Minibinder variants against a 4Fe-4S ferredoxin-type protein

A proline directly after a cysteine marked the binding site on the target, a 4Fe-4S ferredoxin-type domain-containing protein from Pseudomonadota. Around it, short helices and loops displayed valines and leucines among charged side chains. All structures and binding effects described here came from computation, and none was measured.

Target sequence: MQLGFYFDASACTGCKTCVIACKDRHDHPVGVNFRRVMHHEGGRWEPHPARPGVWTPQVYAYSISVSCNHCAAPVCMEVCPAGAIRKNEHGLVLVDQELCLGCRLCKSCPYDAPQFNEKRGVMTLCDGCAGDAQPACVAACPQRALAFGDIGALKTKHGAVSGIEPLPDPRLTLPSLVITPHRHSPLSRDPS

Starting binder, 64 residues: QPEAEVALQRRFYRALARYVERQRAEGRPPLPEPGQPEFSDDDRYAYLPFYADGREVAEAILEL

The predicted pose of the binder on its target:
């Protein structure tokens, strides 16, 4: 079994309710955010075909809610010198805080998902809100733009896209992530 | 080329893992926070800075 997230970029408004719910559920100190919302703008100004010196906007914008993607090929686990980062029986990538050395090498993650807790001196990751019926970020989203479950089931329901700009190419780590793209979003690269 | 970029990044991750294991085997203290790698023109080396308190304090040269 591999648990993962679904995110609907076509529905997300960028409100950050998911961020606040996650911080509240985990009692996160300032500066620790397992889930964050990014704003992305793209496109370009193009010359007007008929009016010299006039430019037309071919621009777009959307928001992305991102957390640890509990990857199939997690760089954070690969580089950890203490063996403190492992996948559990549900496929979640977790930090054993008793083993963590506090070295921060796992910040090599292309999603920048590991969050260092300065007070405890250890790295931390999303745990899927273990012990809860569903993650706080999923429950809190007013647009219902997030889901959590078996990644195979999520792919069957929502398709196989696992990256949109500006997210990293999903072939780097094989994230347990399914995305419904925003209508203007370019793909990061679809591993399928 | 996106496939070549993915392959290069994965070579970097494996080289970093080897470097870290060698540092650990030699009894060296844990490395501080890594920055962004810079790749040699022929993609045979990566230059990886490390930071403490917002300052670069070390650099590793990794063979890819």
């Amino acid at each position: 079994m591999q648990l993962g997230f679904y995110f609907d970029a076509s529905a997300c408004t960028g409100c950050k309710t998911c961020v606040i719910a996650c911080k509240d559920r985990h009692d996160h100190p300032v500066g620790v955010n397992f889930r964050r919302v990014m704003h992305h703008e793209g496109g370009r100004w193009e010359p007007h075909p008929a009016r010299p010196g006039v430019w037309t906007p071919q621009v777009y914008a959307y928001s992305i809610s991102v957390s640890c993607n509990h990857c199939a090929a997690p760089v954070c686990m690969e580089v950890c010198p203490a063996g403190a980062i492992r996948k559990n029986e549900h496929g979640l990538v977790l930090v054993d805080q008793e083993l963590c050395l506090g070295c921060r090498l796992c910040k090599s993650c292309p999603y920048d998902a590991p969050q260092f807790n300065e007070k405890r001196g250890v790295m931390t990751l999303c745990d899927g809100c273990a012990g809860d019926a569903q993650p706080a970020c999923v429950a809190a989203c007013p647009q219902r733009a997030l889901a959590f479950g078996d990644i195979g089931a999520l792919k069957t329901k929502h398709g196989a896209v696992s990256g949109i700009e500006p997210l990293p190419d999903p072939r780097l780590t094989l994230p347990s992530l399914v995305i419904t793209p925003h209508r203007h979003s370019p793909l990061s690269r679809d591993p399928s | 080329q996106p496939e070549a970029e993915v392959a290069l990044q994965r070579r970097f991750y494996r080289a970093l893992a080897r470097y870290v294991e060698r540092q650990r085997a030699e009894g060296r203290p844990p490395l501080p926070e890594p920055g962004q790698p810079e790749f040699s023109d022929d993609d045979r080396y990566a230059y990886l800075p490390f930071y403490a308190d917002g300052r670069e304090v070390a650099e590793a040269i990794l063979e890819l």

The binder's first helix lay across the site, with V6, Q9 and R10 at target L172, Y13 on target V75, L16 on target V79, and V20 and R24 at target P81. The following loop reached target L101, R104, L105 and K107, and F50, on the binder's first strand, also met target L105. Each variant was compared with its parent, the best design up to that point.

The predicted effect of Y13G+V20L+L31M on binding was a large reduction. In the parent, Y13 covered target V75, V20 lay against target P81 and L105, and loop residue L31 shared that leucine. The variant could not be placed reliably. Glycine removed the ring and tends to loosen a helix, while leucine may have crowded position 20, but the replacements were not tested separately.

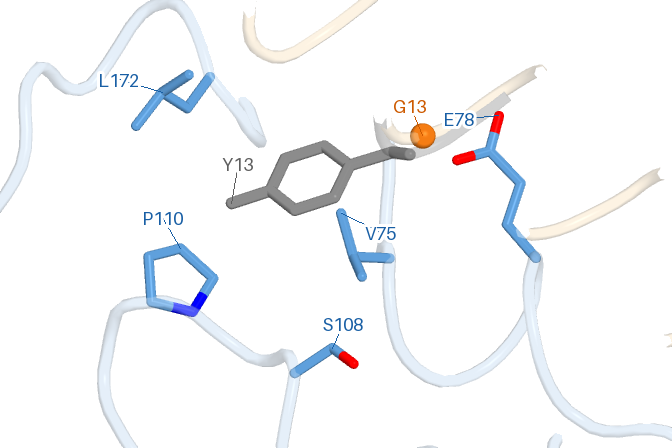
Y13G on the parent's pose near target V75, E78 and S108, with the old side chain gray, the new one orange and target residues blue. Here and below, any dashes link polar atoms that lie close in one sampled model; the description keeps to bonds found in a majority of the models.

In silico, Q9T+R10Y+Y13A lowered affinity sharply and left the pose uncertain. Binder Q9 had rested against target L172, R10 had hydrogen-bonded to that residue's backbone, and Y13 had covered target V75. Threonine and alanine were probably too short to preserve the packing, and tyrosine was an unlikely substitute for a flexible arginine.

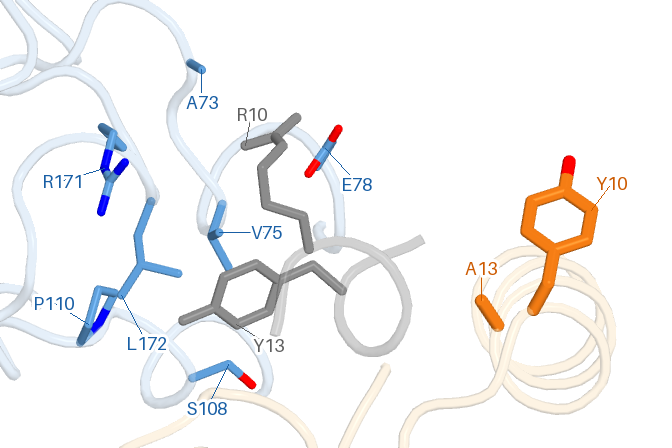
R10Y and Y13A on the parent's pose, with target V75, E78, R171 and L172.

P32F+P34L, when placed in the parent, shifted predicted binding unfavorably. These loop prolines had sat by target L105, P34 firmly and P32 only grazing it and C103. The variant adopted a different pose, in which F32 lay against target W45, W55, T56 and P57 and made a backbone-to-backbone hydrogen bond with W55, which L34 also touched. Exchanging rigid prolines for larger hydrophobic residues may have drawn the loop to this aromatic patch.

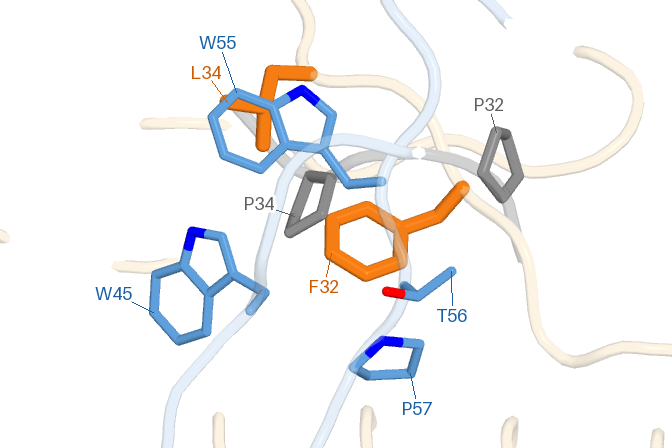
P32F and P34L with target W45, W55, T56 and P57, the parent superposed on the variant's pose.

F12Y+A52D+E56Q was predicted to be about equivalent to the parent. Position 12 in the first helix and positions 52 and 56 in the strands made no lasting target contact before or after, which fitted the result. Binder R10 gained a salt bridge to target E78 without evident benefit, and the starting design remained the parent.

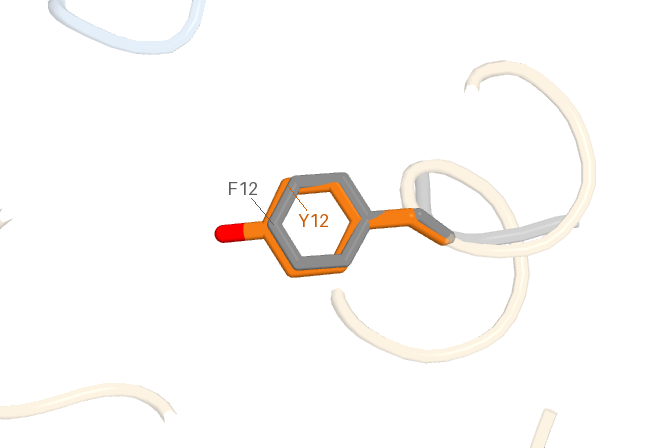
F12Y, with no target residue near enough to be drawn.

The computed effect of V20A+P30L+E33R on binding was an improvement. The smaller A20 kept target P81 but gave up L105. In the loop, P30 had touched target L101, whereas L30 reached P81 and C103. E33 had formed a salt bridge with target R104; R33 lay against that arginine despite their like charge and paired with target E118 instead. Binder R24 also gained target L101, and P34 gained R104. Repacking around the target's proline may have helped, though no single replacement could be credited. This variant became the parent.

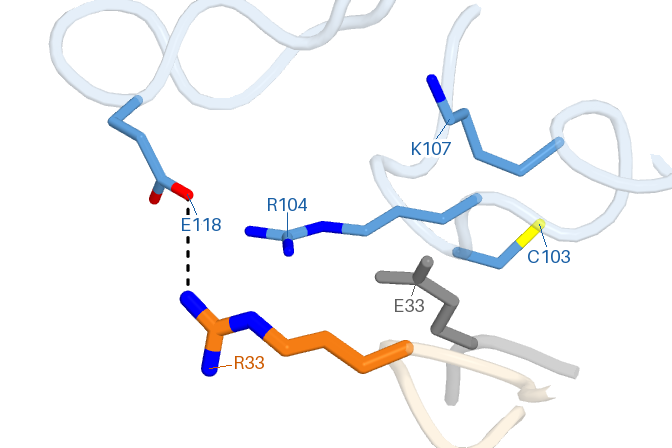
E33R with target C103, R104, K107 and E118.

In silico, R10L+L16D cut affinity heavily, and no dependable pose emerged. The parent's R10 lay along target L172 and its L16 against target V79. Aspartate would have put a charge on a nonpolar contact, a likely cost, while leucine at position 10 lacked arginine's reach and hydrogen-bonding groups.

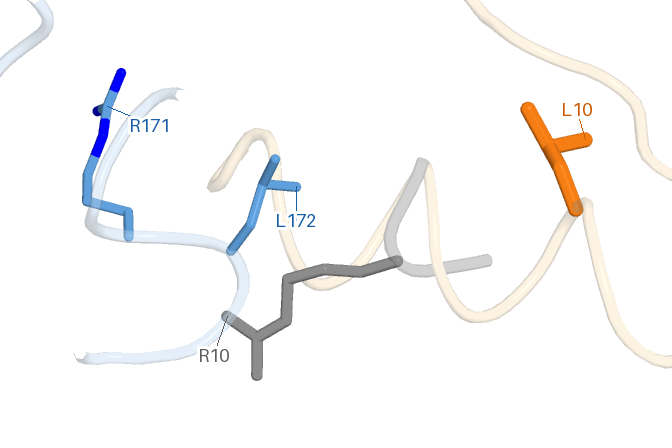
R10L on the parent's pose beside target R171 and L172.

Placed in the parent, V6R+L16V shifted modelled binding far in the unfavorable direction, with no clear placement. Binder V6 had nestled among target D169, R171 and L172, where arginine would have added bulk and a like charge near R171. Valine kept position 16 hydrophobic, but it is shorter than leucine and less suited to a helix, and it may have fallen short of target V79.

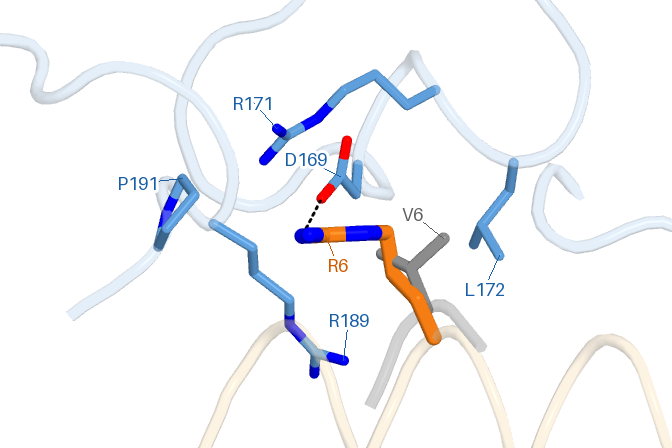
V6R among target D169, R171, L172 and R189.

Against the parent, E3A+Q9E+Y13L came out much weaker in prediction, and its pose was unresolved. Binder E3 had only brushed target R171, while Q9 and Y13 had rested on target L172 and V75. Glutamate brought a charge next to a leucine, and L13 offered hydrophobic bulk without a flat ring. Either could have spoiled the fit.

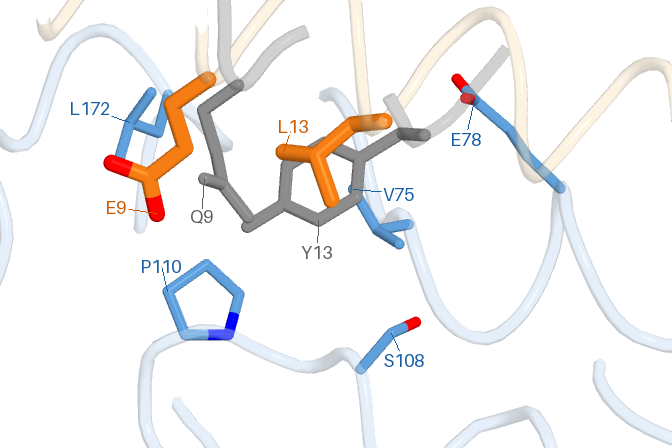
Y13L and Q9E with target V75, E78, S108 and L172.

The modelled effect of P2W+L16M was a large reduction in binding, without a trustworthy pose. P2, at the start of the binder's helix, had touched target R189, and L16 had met target V79. Tryptophan may have been too bulky, or methionine may have lacked leucine's branched fit, but the contacts did not explain so large a loss.

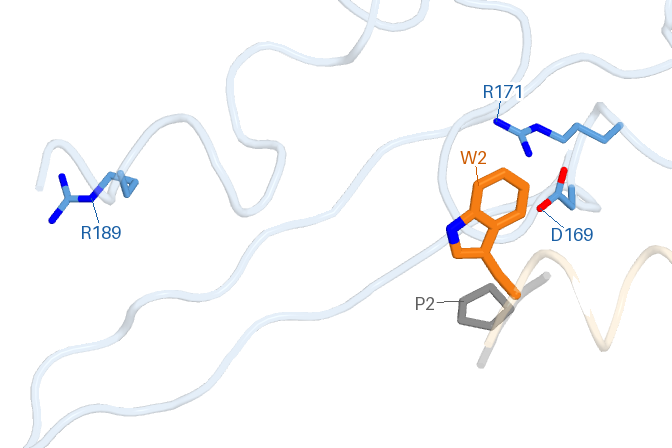
P2W near target D169, R171 and R189.

In silico, A20Y+R24I+P34L greatly lowered affinity and gave no settled complex. Binder A20 and R24 had both touched target P81, with R24 also hydrogen-bonding to its backbone and lying against L101. P34 had met target R104 and L105. Isoleucine could not supply that hydrogen bond, and the loop lost a stiffening proline. Tyrosine, like leucine earlier, was possibly too large where valine and alanine had fitted.

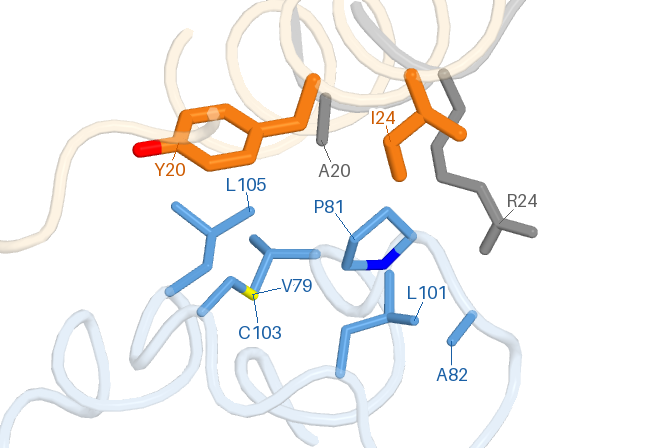
R24I and A20Y with target V79, P81, A82, L101 and L105.

Y13F+R14Y+A17Y, introduced into the parent, moved predicted binding steeply downward and left the placement in doubt. Binder Y13 had covered target V75, R14 had just reached target E78, and A17 had sat against that glutamate. Phenylalanine removed only a hydroxyl, but the new tyrosines took away a positive charge near E78 and filled a probably tight space, so the hydroxyl's own contribution stayed unknown.

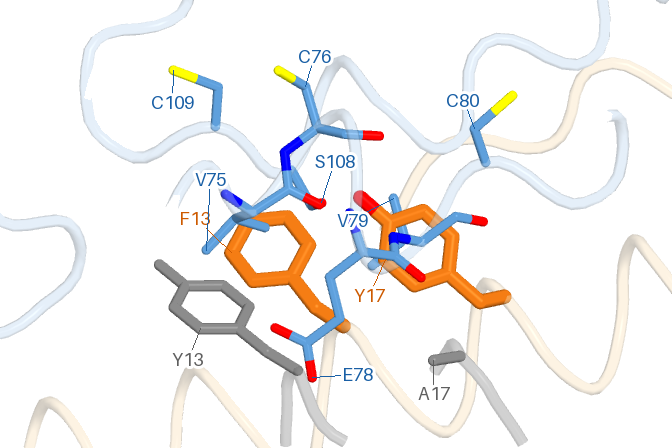
Y13F and A17Y on the parent's pose, with target V75, E78, V79 and S108.

Y19F+E56Q was predicted to bind more strongly than the parent. Y19, in the first helix, had made no steady contact, and F19 only grazed target L105; position 56 stayed clear of the target. The larger changes lay elsewhere. Binder Y13 gained packing against target V79 and S108 and a hydrogen bond to the S108 backbone, while the loop lost contacts from L30 to target P81, R33 to R104 and P34 to L105. A less polar ring at position 19 may have let the helix settle differently. E56Q had appeared in a neutral variant, but neither replacement was isolated, and both passed into the new parent.

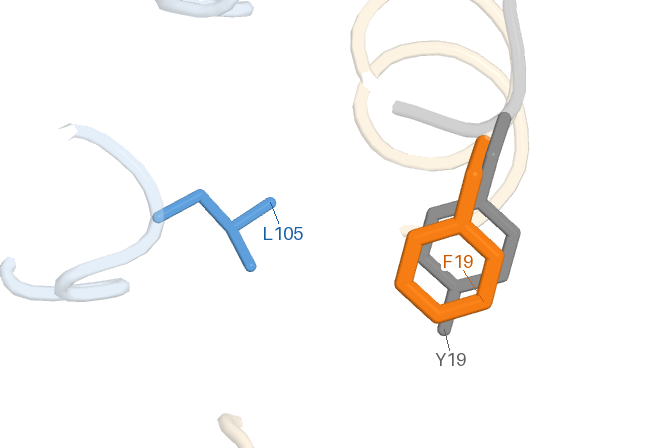
Y19F beside target L105.

The effect of L31V+P32Q+R33D on computed binding was about neutral. Loop positions 31 and 32 skimmed target C103 and R104 before and after. In this parent, R33 lay against the like-charged target K107 and paired with D112, whereas D33 paired with target R104. Binder P34 traded target R104 for L105, and Y13 lost V79. The mixed charges on this edge apparently offered a partner to either sign, and the parent was retained.

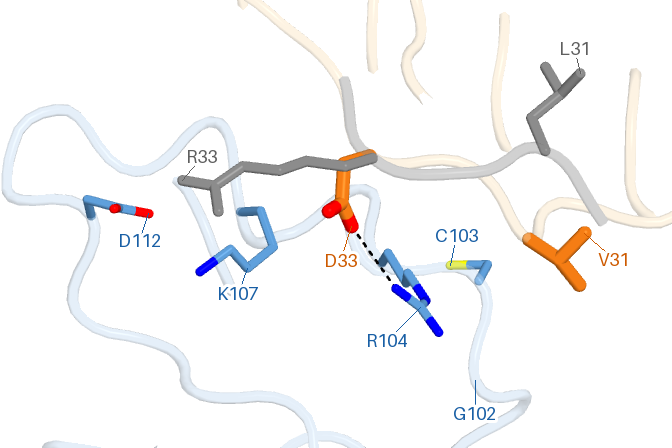
R33D and L31V with target C103, R104, K107 and D112.

In silico, Y13V+A17R+E21R reduced affinity severely, with no credible pose. Y13 by then touched target V75, V79, S108 and L172 and hydrogen-bonded to the S108 backbone, a span that valine was unlikely to cover. Binder A17 had sat against target E78, and E21 had grazed target P81. Arginine at position 17 complemented the glutamate in charge but may not have had room.

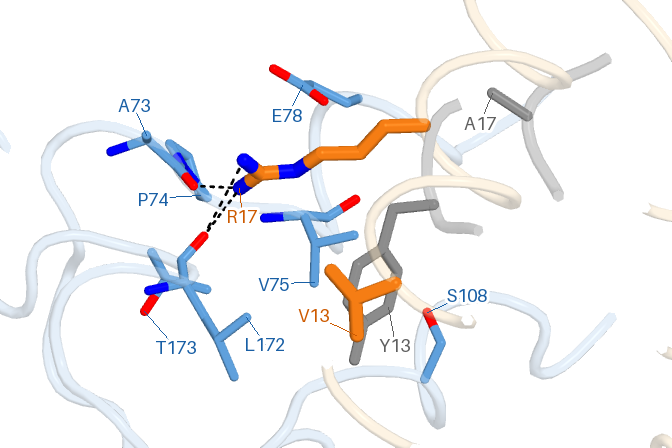
Y13V and A17R with target V75, E78, S108 and L172.

Added to the parent, A17I+P34K shifted predicted binding very unfavorably, and the binder could not be positioned with confidence. Isoleucine, like tyrosine and arginine before it, enlarged the side chain facing target E78. Lysine replaced a proline that had rested against target R104 and K107, plausibly loosening the loop while adding charge repulsion.

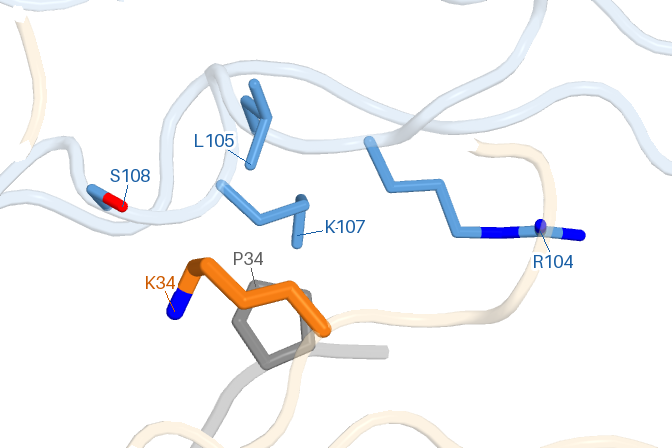
P34K with target R104, L105, K107 and S108.

The best design overall carried Y19F+V20A+P30L+E33R+E56Q. It was predicted to bind far better than the start, with a confidently modelled interface.

Final binder: QPEAEVALQRRFYRALARFAERQRAEGRPLLPRPGQPEFSDDDRYAYLPFYADGRQVAEAILEL

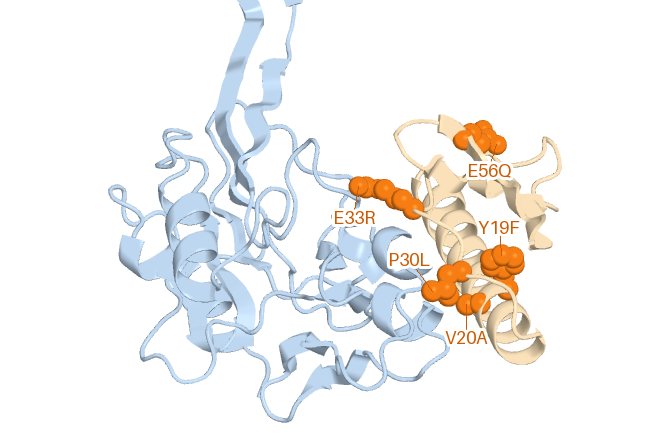
The final complex, with the target pale blue, the binder pale orange and the side chains that differ from the start as orange spheres.

The predictions favored a binder whose first helix carried the interface, although the replacements came in groups and each positional preference was an inference. They favored tyrosine at 13 to span target V75, V79, S108 and L172, leucine at 16 against target V79, and a compact valine at 6 with Q9 and R10 around target L172. Small residues suited position 17, facing target E78, and position 20, facing target P81, with arginine at 24 reaching the P81 backbone. Binder E3 and R10 added salt bridges to target R171 and E78. Beyond the helix, the best design had leucine at 30 against target G102 and C103, proline at 34 against target R104 and K107, and phenylalanine at 50 on target L105, with F19 close by. Position 33 tolerated either charge. The changes to avoid, by these predictions, were replacing Y13, L16 or P34, enlarging positions 17 or 20, removing the arginines at 10 or 24, and putting new charges against the target's valines and leucines.